Q: The target is a GyrI-like domain-containing protein from Bacillaceae.

Target sequence: MTRIIKPDIHVVGVEVKAPFTAVYMSDTIKPRLWEEISKRSHEIKHQRKQASFIGVALSKNRIYHYIAGIEVTKPVQIPERMVGITLPAREYASYTHEGGGTRENTDQTYFYVLDKLRSQGLDHDPDAYSMEVHADLRTNKFTVCIPLRDE

Starting minibinder sequence: NRLEKIRIDLITDHEFAQYYLKLLYDEVKKKGGSQRDLDKIVKIMEELEDAISEAEDIILDLMK

Folding the sequences together gives this model.
Amino acid sequence: MTRIIKPDIHVVGVEVKAPFTAVYMSDTIKPRLWEEISKRSHEIKHQRKQASFIGVALSKNRIYHYIAGIEVTKPVQIPERMVGITLPAREYASYTHEGGGTRENTDQTYFYVLDKLRSQGLDHDPDAYSMEVHADLRTNKFTVCIPLRDE
Amino acid sequence: NRLEKIRIDLITDHEFAQYYLKLLYDEVKKKGGSQRDLDKIVKIMEELEDAISEAEDIILDLMK
């Protein structure tokens, strides 16, 4: 686990907003979002060179918001039924999972980082988006970034 | 400041609880458990989310 300051990060993708449990317990919602973005990636303007696929998540006010998207240089000219979001520059706790890729492994990695933060007396920021960063959706390598609470 | 720490700890503990309830759900499903038990676990997760949200609302109102 590494603490890292990231710049503003812009993501364009497909979203779901629903009660947390409905999304978390579904075998189909998130896979369908990733399937759609994979098929529609050519529609997204201003992708970064060698852009990452980025999943962003926030649970707030009883609504879980998740976007399956692609990193862009600016979130403009958004395709139909897609959204853009800008995550502001800030500090994250980061950990890269090097192998074995299922949705279950993503959850394990998230909670490994969250548990490490708690053991070190650090807090995540529950009002900011977490990220799942994939350089290639076909591999089992991904990075979880949990926003740290500012002092 | 004390209320904000309580809020963060509450949310963090809630996230862990949901993770372990999902692990329980997956294990019950793997072992061929009944749909009734699976539905109960989902209901417990929904009720927990509601309860934690109500507690957070109290904290946020006090911090205004």
């Amino acid at each position: 686990m590494t603490r890292i300051i990231k710049p503003d990060i812009h993501v364009v993708g497909v979203e779901v907003k629903a009660p947390f449990t409905a999304v978390y317990m579904s075998d189909t919602i998130k896979p369908r979002l990733w399937e759609e973005i994979s098929k529609r990636s050519h529609e997204i303007k201003h992708q970064r060179k060698q852009a990452s696929f980025i999943g962003v998540a926030l649970s707030k006010n009883r609504i879980y918001h998740y976007i399956a998207g692609i990193e862009v240089t600016k979130p403009v000219q958004i395709p139909e039924r897609m959204v853009g979001i800008t995550l502001p520059a800030r500090e994250y706790a980061s950990y890269t999972h090097e192998g074995g890729g299922t949705r279950e492994n993503t959850d394990q990695t998230y909670f490994y980082v969250l548990d490490k933060l708690r053991s070190q007396g650090l807090d995540h920021d529950p009002d900011a988006y977490s990220m799942e960063v994939h350089a290639d959706l076909r591999t089992n390598k991904f990075t979880v970034c949990i926003p740290l609470r500012d002092e | 400041n004390r209320l904000e720490k309580i809020r963060i700890d509450l949310i963090t503990d809630h996230e862990f609880a949901q993770y372990y309830l999902k692990l329980l759900y997956d294990e019950v499903k793997k072992k061929g458990g009944s749909q009734r038990d699976l539905d109960k676990i989902v209901k417990i997760m929904e009720e927990l989310e509601d309860a934690i949200s109500e507690a957070e609302d109290i904290i946020l109102d006090l911090m205004k």

A: All structures and outcomes here are computed predictions, with no confirmation by experiment.

Q: What do E4R and Q18M do to the starting binder?

A: The pair outperforms it in silico and becomes the parent, the design that further changes build on. In the binder's first helix, Arg4 gives up Glu4's salt bridge to target Arg149, though it still lies against that residue, and removes a negative charge near target Asp127. Met18 meets target Phe20 as Gln18 does, with a greasier side chain that may suit the ring better. Either change could be responsible.

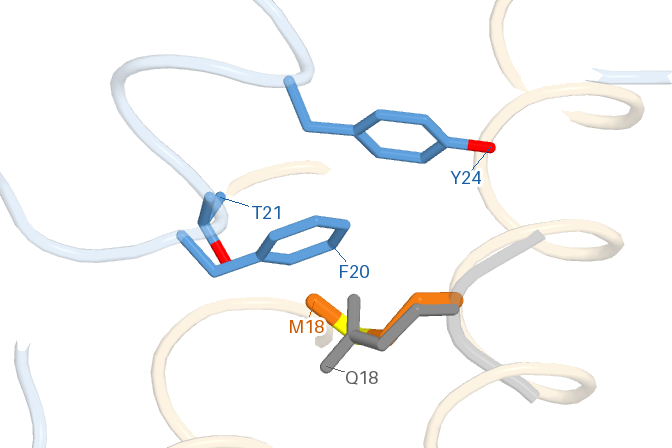
Q18M, with the old side chain in gray, the new one in orange, and target Phe20, Thr21 and Tyr24 in blue. Here and below, any dashes link polar atoms that lie close in one sampled model; some don't hold up in repeat predictions, and the text doesn't count them.

Q: What about I11Y and Y25L?

A: Predicted affinity is far lower, so the parent stays. Tyr11 keeps the contact with target Pro126 and adds His124, while Leu25 still meets target Met25. Those local contacts don't explain the drop, but on the second helix binder Glu49 loses its hydrogen bonds to the backbone of target Phe20 and Thr21, which suggests the binder shifts.

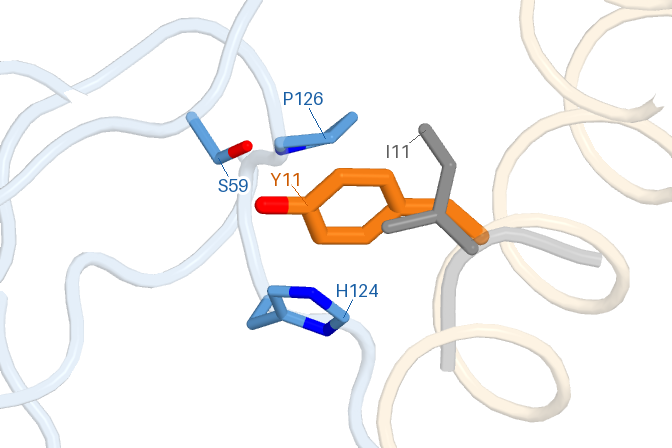
I11Y beside target Ser59, His124 and Pro126.

Q: How do R7M, F16K and E46I fare?

A: They underperform by a wide margin in silico. Met7 cannot form Arg7's salt bridge to target Asp127. Lys16 pairs with target Asp115 and still meets Phe111, but lacks the phenyl ring's contacts with Leu114 and Arg118. Ile46 only grazes target Thr21, where Glu46 rests. The new charge pairing apparently fails to offset these losses.

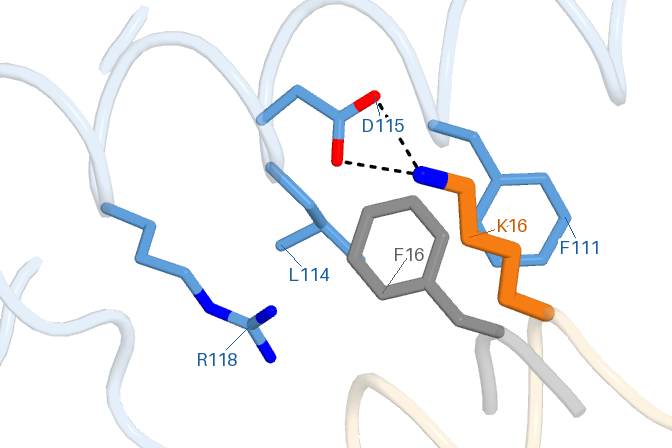
F16K among target Phe111, Leu114, Asp115 and Arg118.

Q: And F16Y, Q35K and S53W?

A: Predicted affinity is higher, and all three pass into the new parent. Tyr16 keeps a ring against target Phe111 and Leu114 and adds hydrogen bonds to the side chain and backbone of Asp115. Where Ser53 meets only target Arg62, the broad Trp53 spreads across Ser59, Lys60, Asn61 and Arg62, and its backbone hydrogen-bonds to Arg62. Binder position 35 has no lasting contact either way, so the aromatics are the likelier contributors.

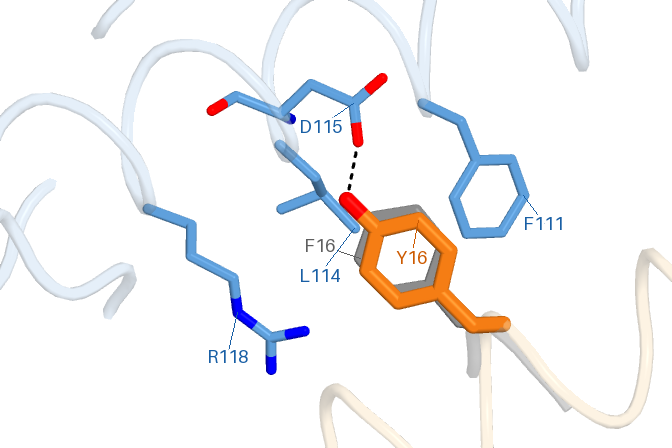
F16Y with target Phe111, Leu114, Asp115 and Arg118.

Q: What happens with R7H, W53D and D57W?

A: This trial underperforms the parent badly in silico. His7 loses the salt bridge to target Asp127. Asp53 pairs with target Arg62 but gives up the tryptophan's wide footprint. Trp57 does not replace that footprint, since it finds no stable partner, and it removes Asp57's own bridge to Arg62.

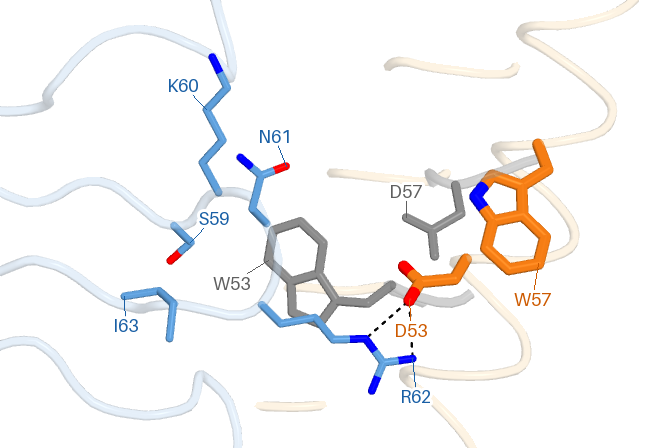
W53D and D57W near the target stretch from Ser59 to Ile63.

Q: What comes of E49D with D57A?

A: Predicted affinity is lower. Binder Glu49 lies against target Pro19 and Phe20 and hydrogen-bonds to the backbone of Phe20 and Thr21, as well as to the Thr21 side chain. Aspartate has the same charge but is one carbon shorter, and seems unable to reach. Ala57 also drops a bridge to target Arg62, although binder Asp50 picks one up.

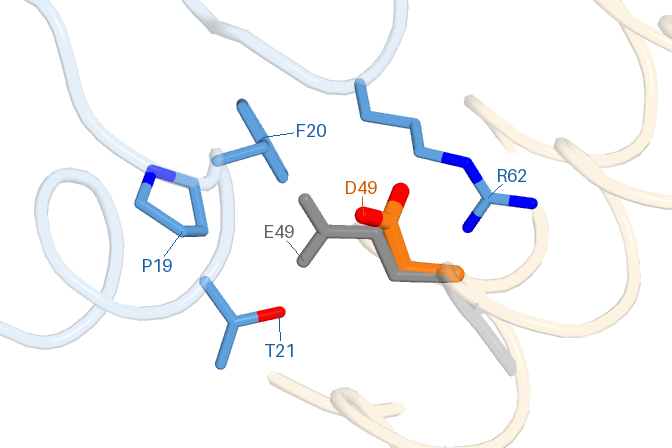
E49D beside target Pro19, Phe20, Thr21 and Arg62.

Q: How about R7N and W53E?

A: They bring a large fall in predicted affinity. The short, neutral Asn7 loses the link to target Asp127. Glu53 touches target Arg62 and forms a salt bridge with it, but leaves Ser59 through Asn61 uncovered. Binder positions 7 and 53 again change together, so their costs can't be separated.

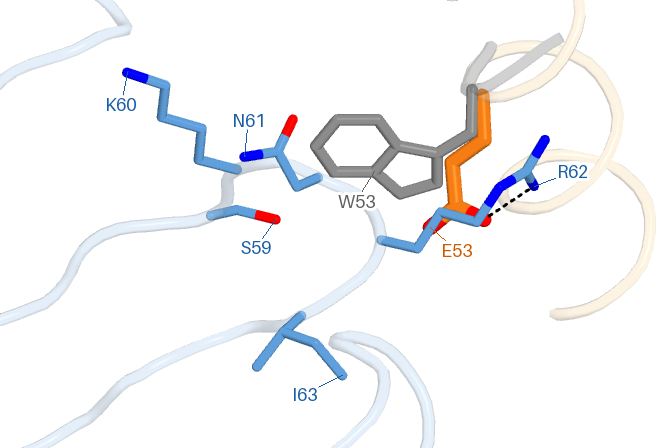
W53E with target Ser59, Lys60, Asn61 and Arg62.

Q: What do R7E, V42F and M45Y give?

A: The design strongly underperforms in silico. Glu7 puts a negative charge beside target Asp127, turning an attraction into a likely repulsion. The larger rings do add contact: Phe42 settles on target Thr21 and Met25, which Val42 hardly reaches, and Tyr45 adds Thr21 to Met45's partners, target Tyr24 and Met25. Binder Arg4 even bridges to target Asp125 and Asp127, yet these gains don't rescue the combination.

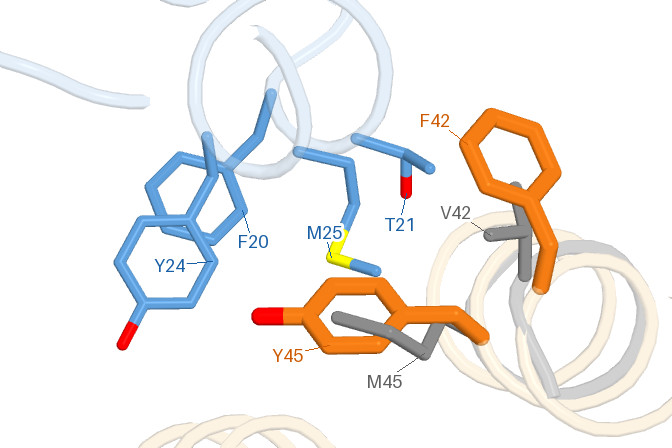
M45Y and V42F against target Phe20, Thr21, Tyr24 and Met25.

Q: And the trial with R4D, E15L and M45V?

A: Its predicted affinity is lower than the parent's. Asp4 gains a salt bridge to target Arg149. Leu15, however, keeps only target Phe111, losing Glu15's hydrogen bond and packing with Tyr110. The shorter Val45 trades target Tyr24 for Thr21. Losing contact with these two tyrosines may outweigh the better charge match.

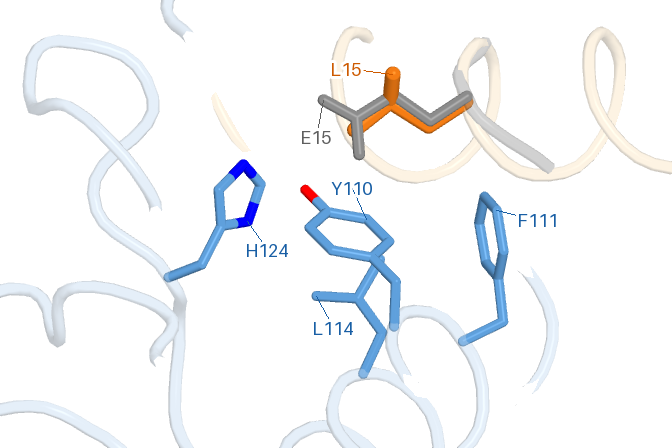
E15L near target Tyr110, Phe111, Leu114 and His124.

Q: What is the effect of I11T, Y19R and E49Q?

A: Predicted affinity ends up much lower. Thr11 only brushes target Pro126, which Ile11 sits against. Arg19 keeps Tyr19's contacts with target Asp107 and Phe111, adding Gln108 and a bridge to Glu104. Gln49 preserves the hydrogen bonds but not the packing against target Pro19 and Phe20. Binder Trp53 also lifts off target Ser59 through Asn61, so looser packing at several sites is a plausible cause.

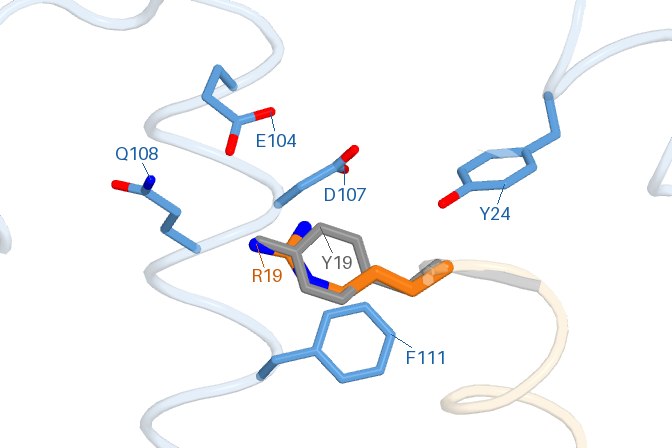
Y19R among target Glu104, Asp107, Gln108 and Phe111.

Q: Where do R4M, I8A and E54Y lead?

A: They underperform in silico. Ala8 is probably too small to fill Ile8's place against target Asp123 and Pro126. Met4 makes little contact with target Arg149, and Tyr54 exchanges Glu54's salt bridge to target Arg62 for a glancing touch. All three thin the interface.

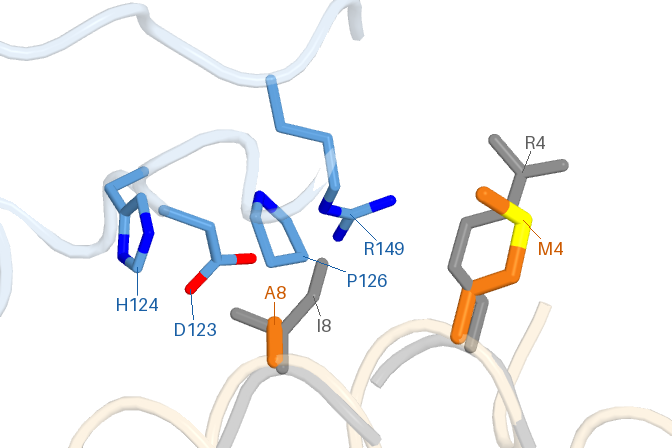
I8A and R4M beside target Asp123, His124, Pro126 and Arg149.

Q: What about I8N together with E49M?

A: Modelled affinity is sharply lower. The polar Asn8 only skims target Asp123 and Pro126. Met49 lies against target Phe20 and Arg62, but makes none of the glutamate's hydrogen bonds to Phe20 and Thr21. This suggests that position 8 favors a nonpolar side chain and position 49 a good hydrogen-bond acceptor, though neither is isolated.

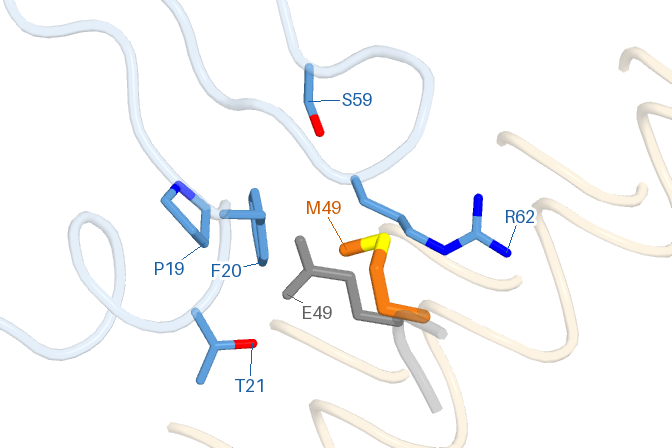
E49M with target Pro19, Phe20, Thr21 and Arg62.

Q: How does the binder respond to Y19W and M45N?

A: It underperforms the parent in silico. Trp19 retains target Asp107 and Phe111 and also reaches Gln108. Asn45 contacts target Thr21, including through a backbone hydrogen bond, but leaves Tyr24 and Met25. That nonpolar patch probably suits methionine better. Binder Thr12 also loses its hydrogen bond to target His124.

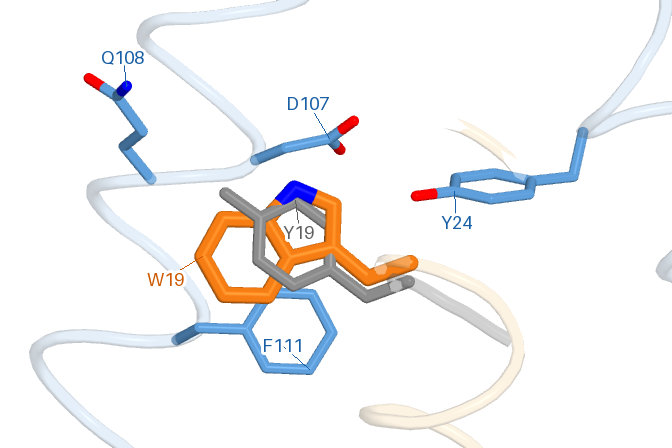
Y19W near target Tyr24, Asp107, Gln108 and Phe111.

Q: And T12N with W53E?

A: Predicted affinity is far lower. Asn12 keeps Thr12's hydrogen bond to target His124, while Glu53 again narrows the tryptophan's contacts to target Arg62 alone. Binder Arg7 is unchanged this time, which strengthens the case that Trp53 matters, although Asn12 may carry a cost too.

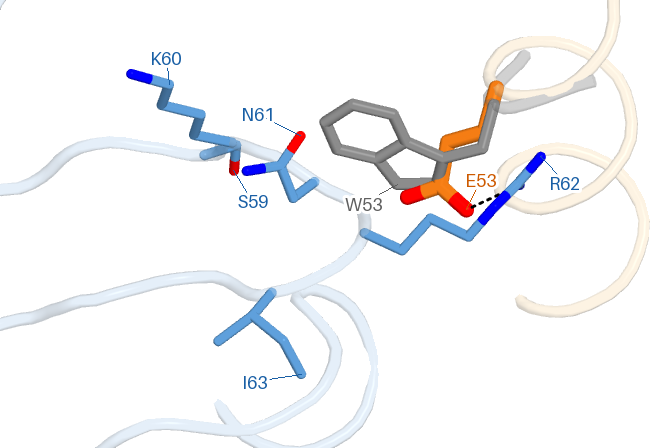
W53E alongside the target segment from Ser59 to Ile63.

Q: What follows from K5R, E15L and E49R?

A: In silico, the set underperforms heavily. Arg5 preserves Lys5's salt bridge to target Asp123, but Leu15 again loses target Tyr110. Arg49 hydrogen-bonds to target Ser59 in place of Phe20 and Thr21. Arginine's side chain is a donor, so it is unlikely to replace glutamate as an acceptor for backbone NH groups.

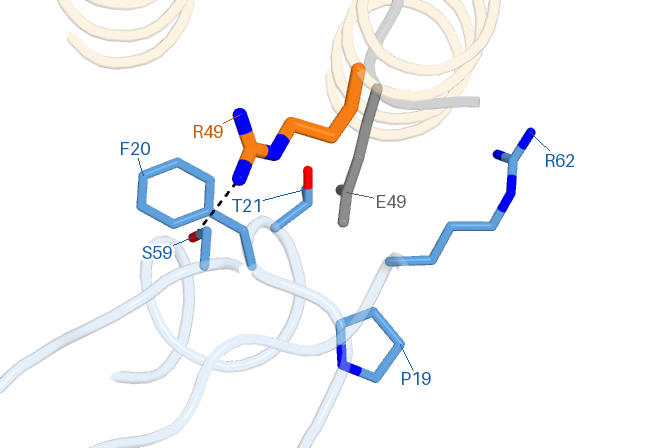
E49R among target Phe20, Thr21, Ser59 and Arg62.

Q: How do R4H and Y16R compare with the parent?

A: Predicted affinity is about level, and the parent is kept. His4 stays against target Arg149 without arginine's like charge, and hydrogen-bonds to it and to Asp123. Arg16 keeps target Phe111, loses Leu114, and replaces the tyrosine's hydrogen bonds to Asp115 with a salt bridge. Both changes may be tolerated, or one may offset the other. Positive charge at position 16 is therefore a doubtful explanation for the earlier result with F16K.

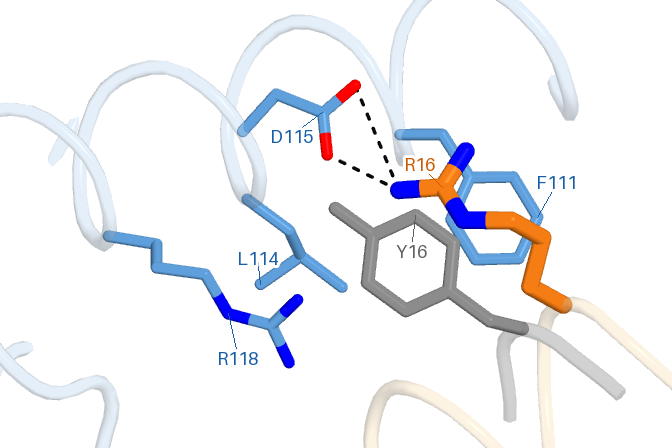
Y16R beside target Phe111, Leu114, Asp115 and Arg118.

Q: What do R4A and D13H do?

A: They roughly match the parent in silico and are not carried forward. Ala4 has little contact with target Arg149, and His13 loses Asp13's salt bridge to target Arg118. Neighbors appear to compensate, as binder Ile8 now meets Arg149 and binder Asp9 pairs with Arg118. Neither Arg4 nor Asp13 looks essential.

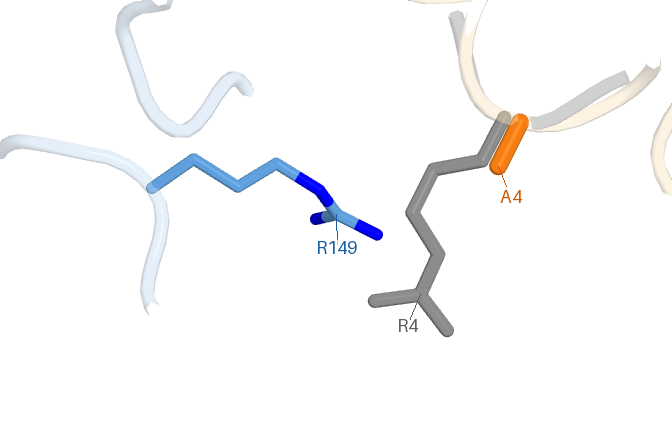
R4A next to target Arg149.

Q: What about R4I, E54F and D57E?

A: The combination has lower predicted affinity. Ile4 still rests on target Arg149, but Phe54 and Glu57 both lose the parent's salt bridges to target Arg62, and a new one from binder Asp50 seems not to make up for them. Glu57 keeps its charge, so the acid's placement may matter as well.

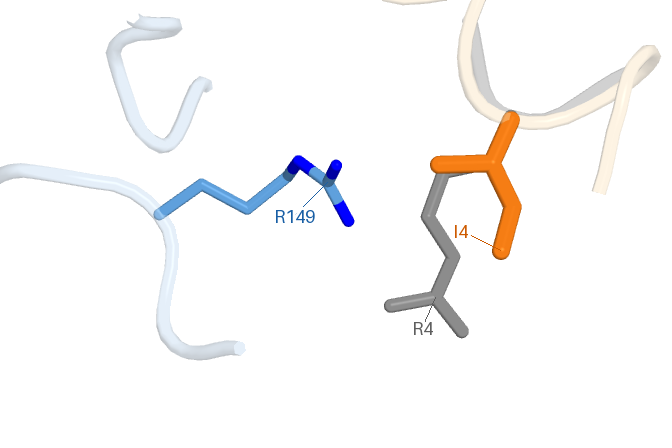
R4I with target Arg149.

Q: And E15D, K22E and E54P?

A: These underperform in silico. The shorter Asp15 keeps target Phe111 but loses Tyr110. Glu22 escapes Lys22's like charge with target Arg103, only to meet another at Asp107, and it keeps Tyr24 while losing Met25. Pro54 removes a bridge to target Arg62 and may distort the binder's second helix.

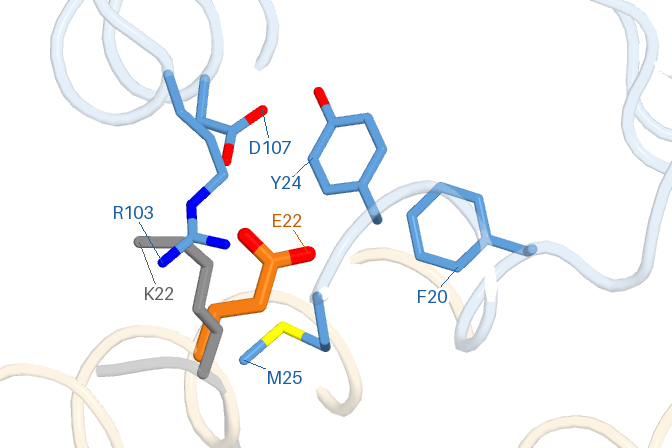
K22E near target Tyr24, Met25, Arg103 and Asp107.

Q: Which design is best overall?

A: The one from the fourth trial, carrying E4R, F16Y, Q18M, Q35K and S53W. Its predicted affinity is far higher than the starting design's, and its interface is modelled with confidence.

Final sequence: NRLRKIRIDLITDHEYAMYYLKLLYDEVKKKGGSKRDLDKIVKIMEELEDAIWEAEDIILDLMK

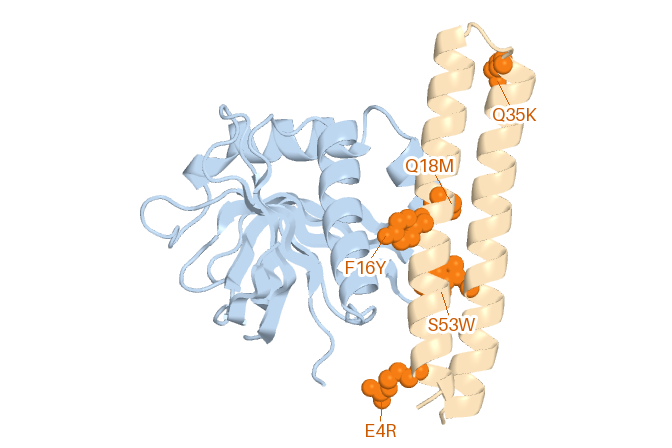
The whole final complex, with the target in pale blue, the binder in pale orange, and side chains that differ from the start as orange spheres.

Q: What does this target want from a binder?

A: The changes come in groups, so each position's role is an inference. The predictions most consistently favor three binder residues: Arg7 to pair with target Asp127, Glu49 to reach the backbone of target Phe20 and Thr21, and a broad aromatic, Trp53, to cover target Ser59 through Arg62.

Around these, they favor nonpolar side chains, with Ile8 and Ile11 on target Pro126, Met18 on target Phe20, and Met45 on target Tyr24 and Met25. The target helix bearing Tyr110, Phe111 and Asp115 is well served by binder Glu15, Tyr16 and Tyr19, with arginine a possible alternative at 16. Binder Glu54 and Asp57 supply acids for target Arg62, while positions 4 and 13 appear more forgiving.

The predictions disfavor replacing Arg7, trading Trp53 for an acid, shortening Glu15 or Glu49, removing their carboxylates, and shrinking Ile8 or Met45. An added salt bridge or a larger ring elsewhere does not rescue the designs that give up Arg7, Glu49 or Trp53.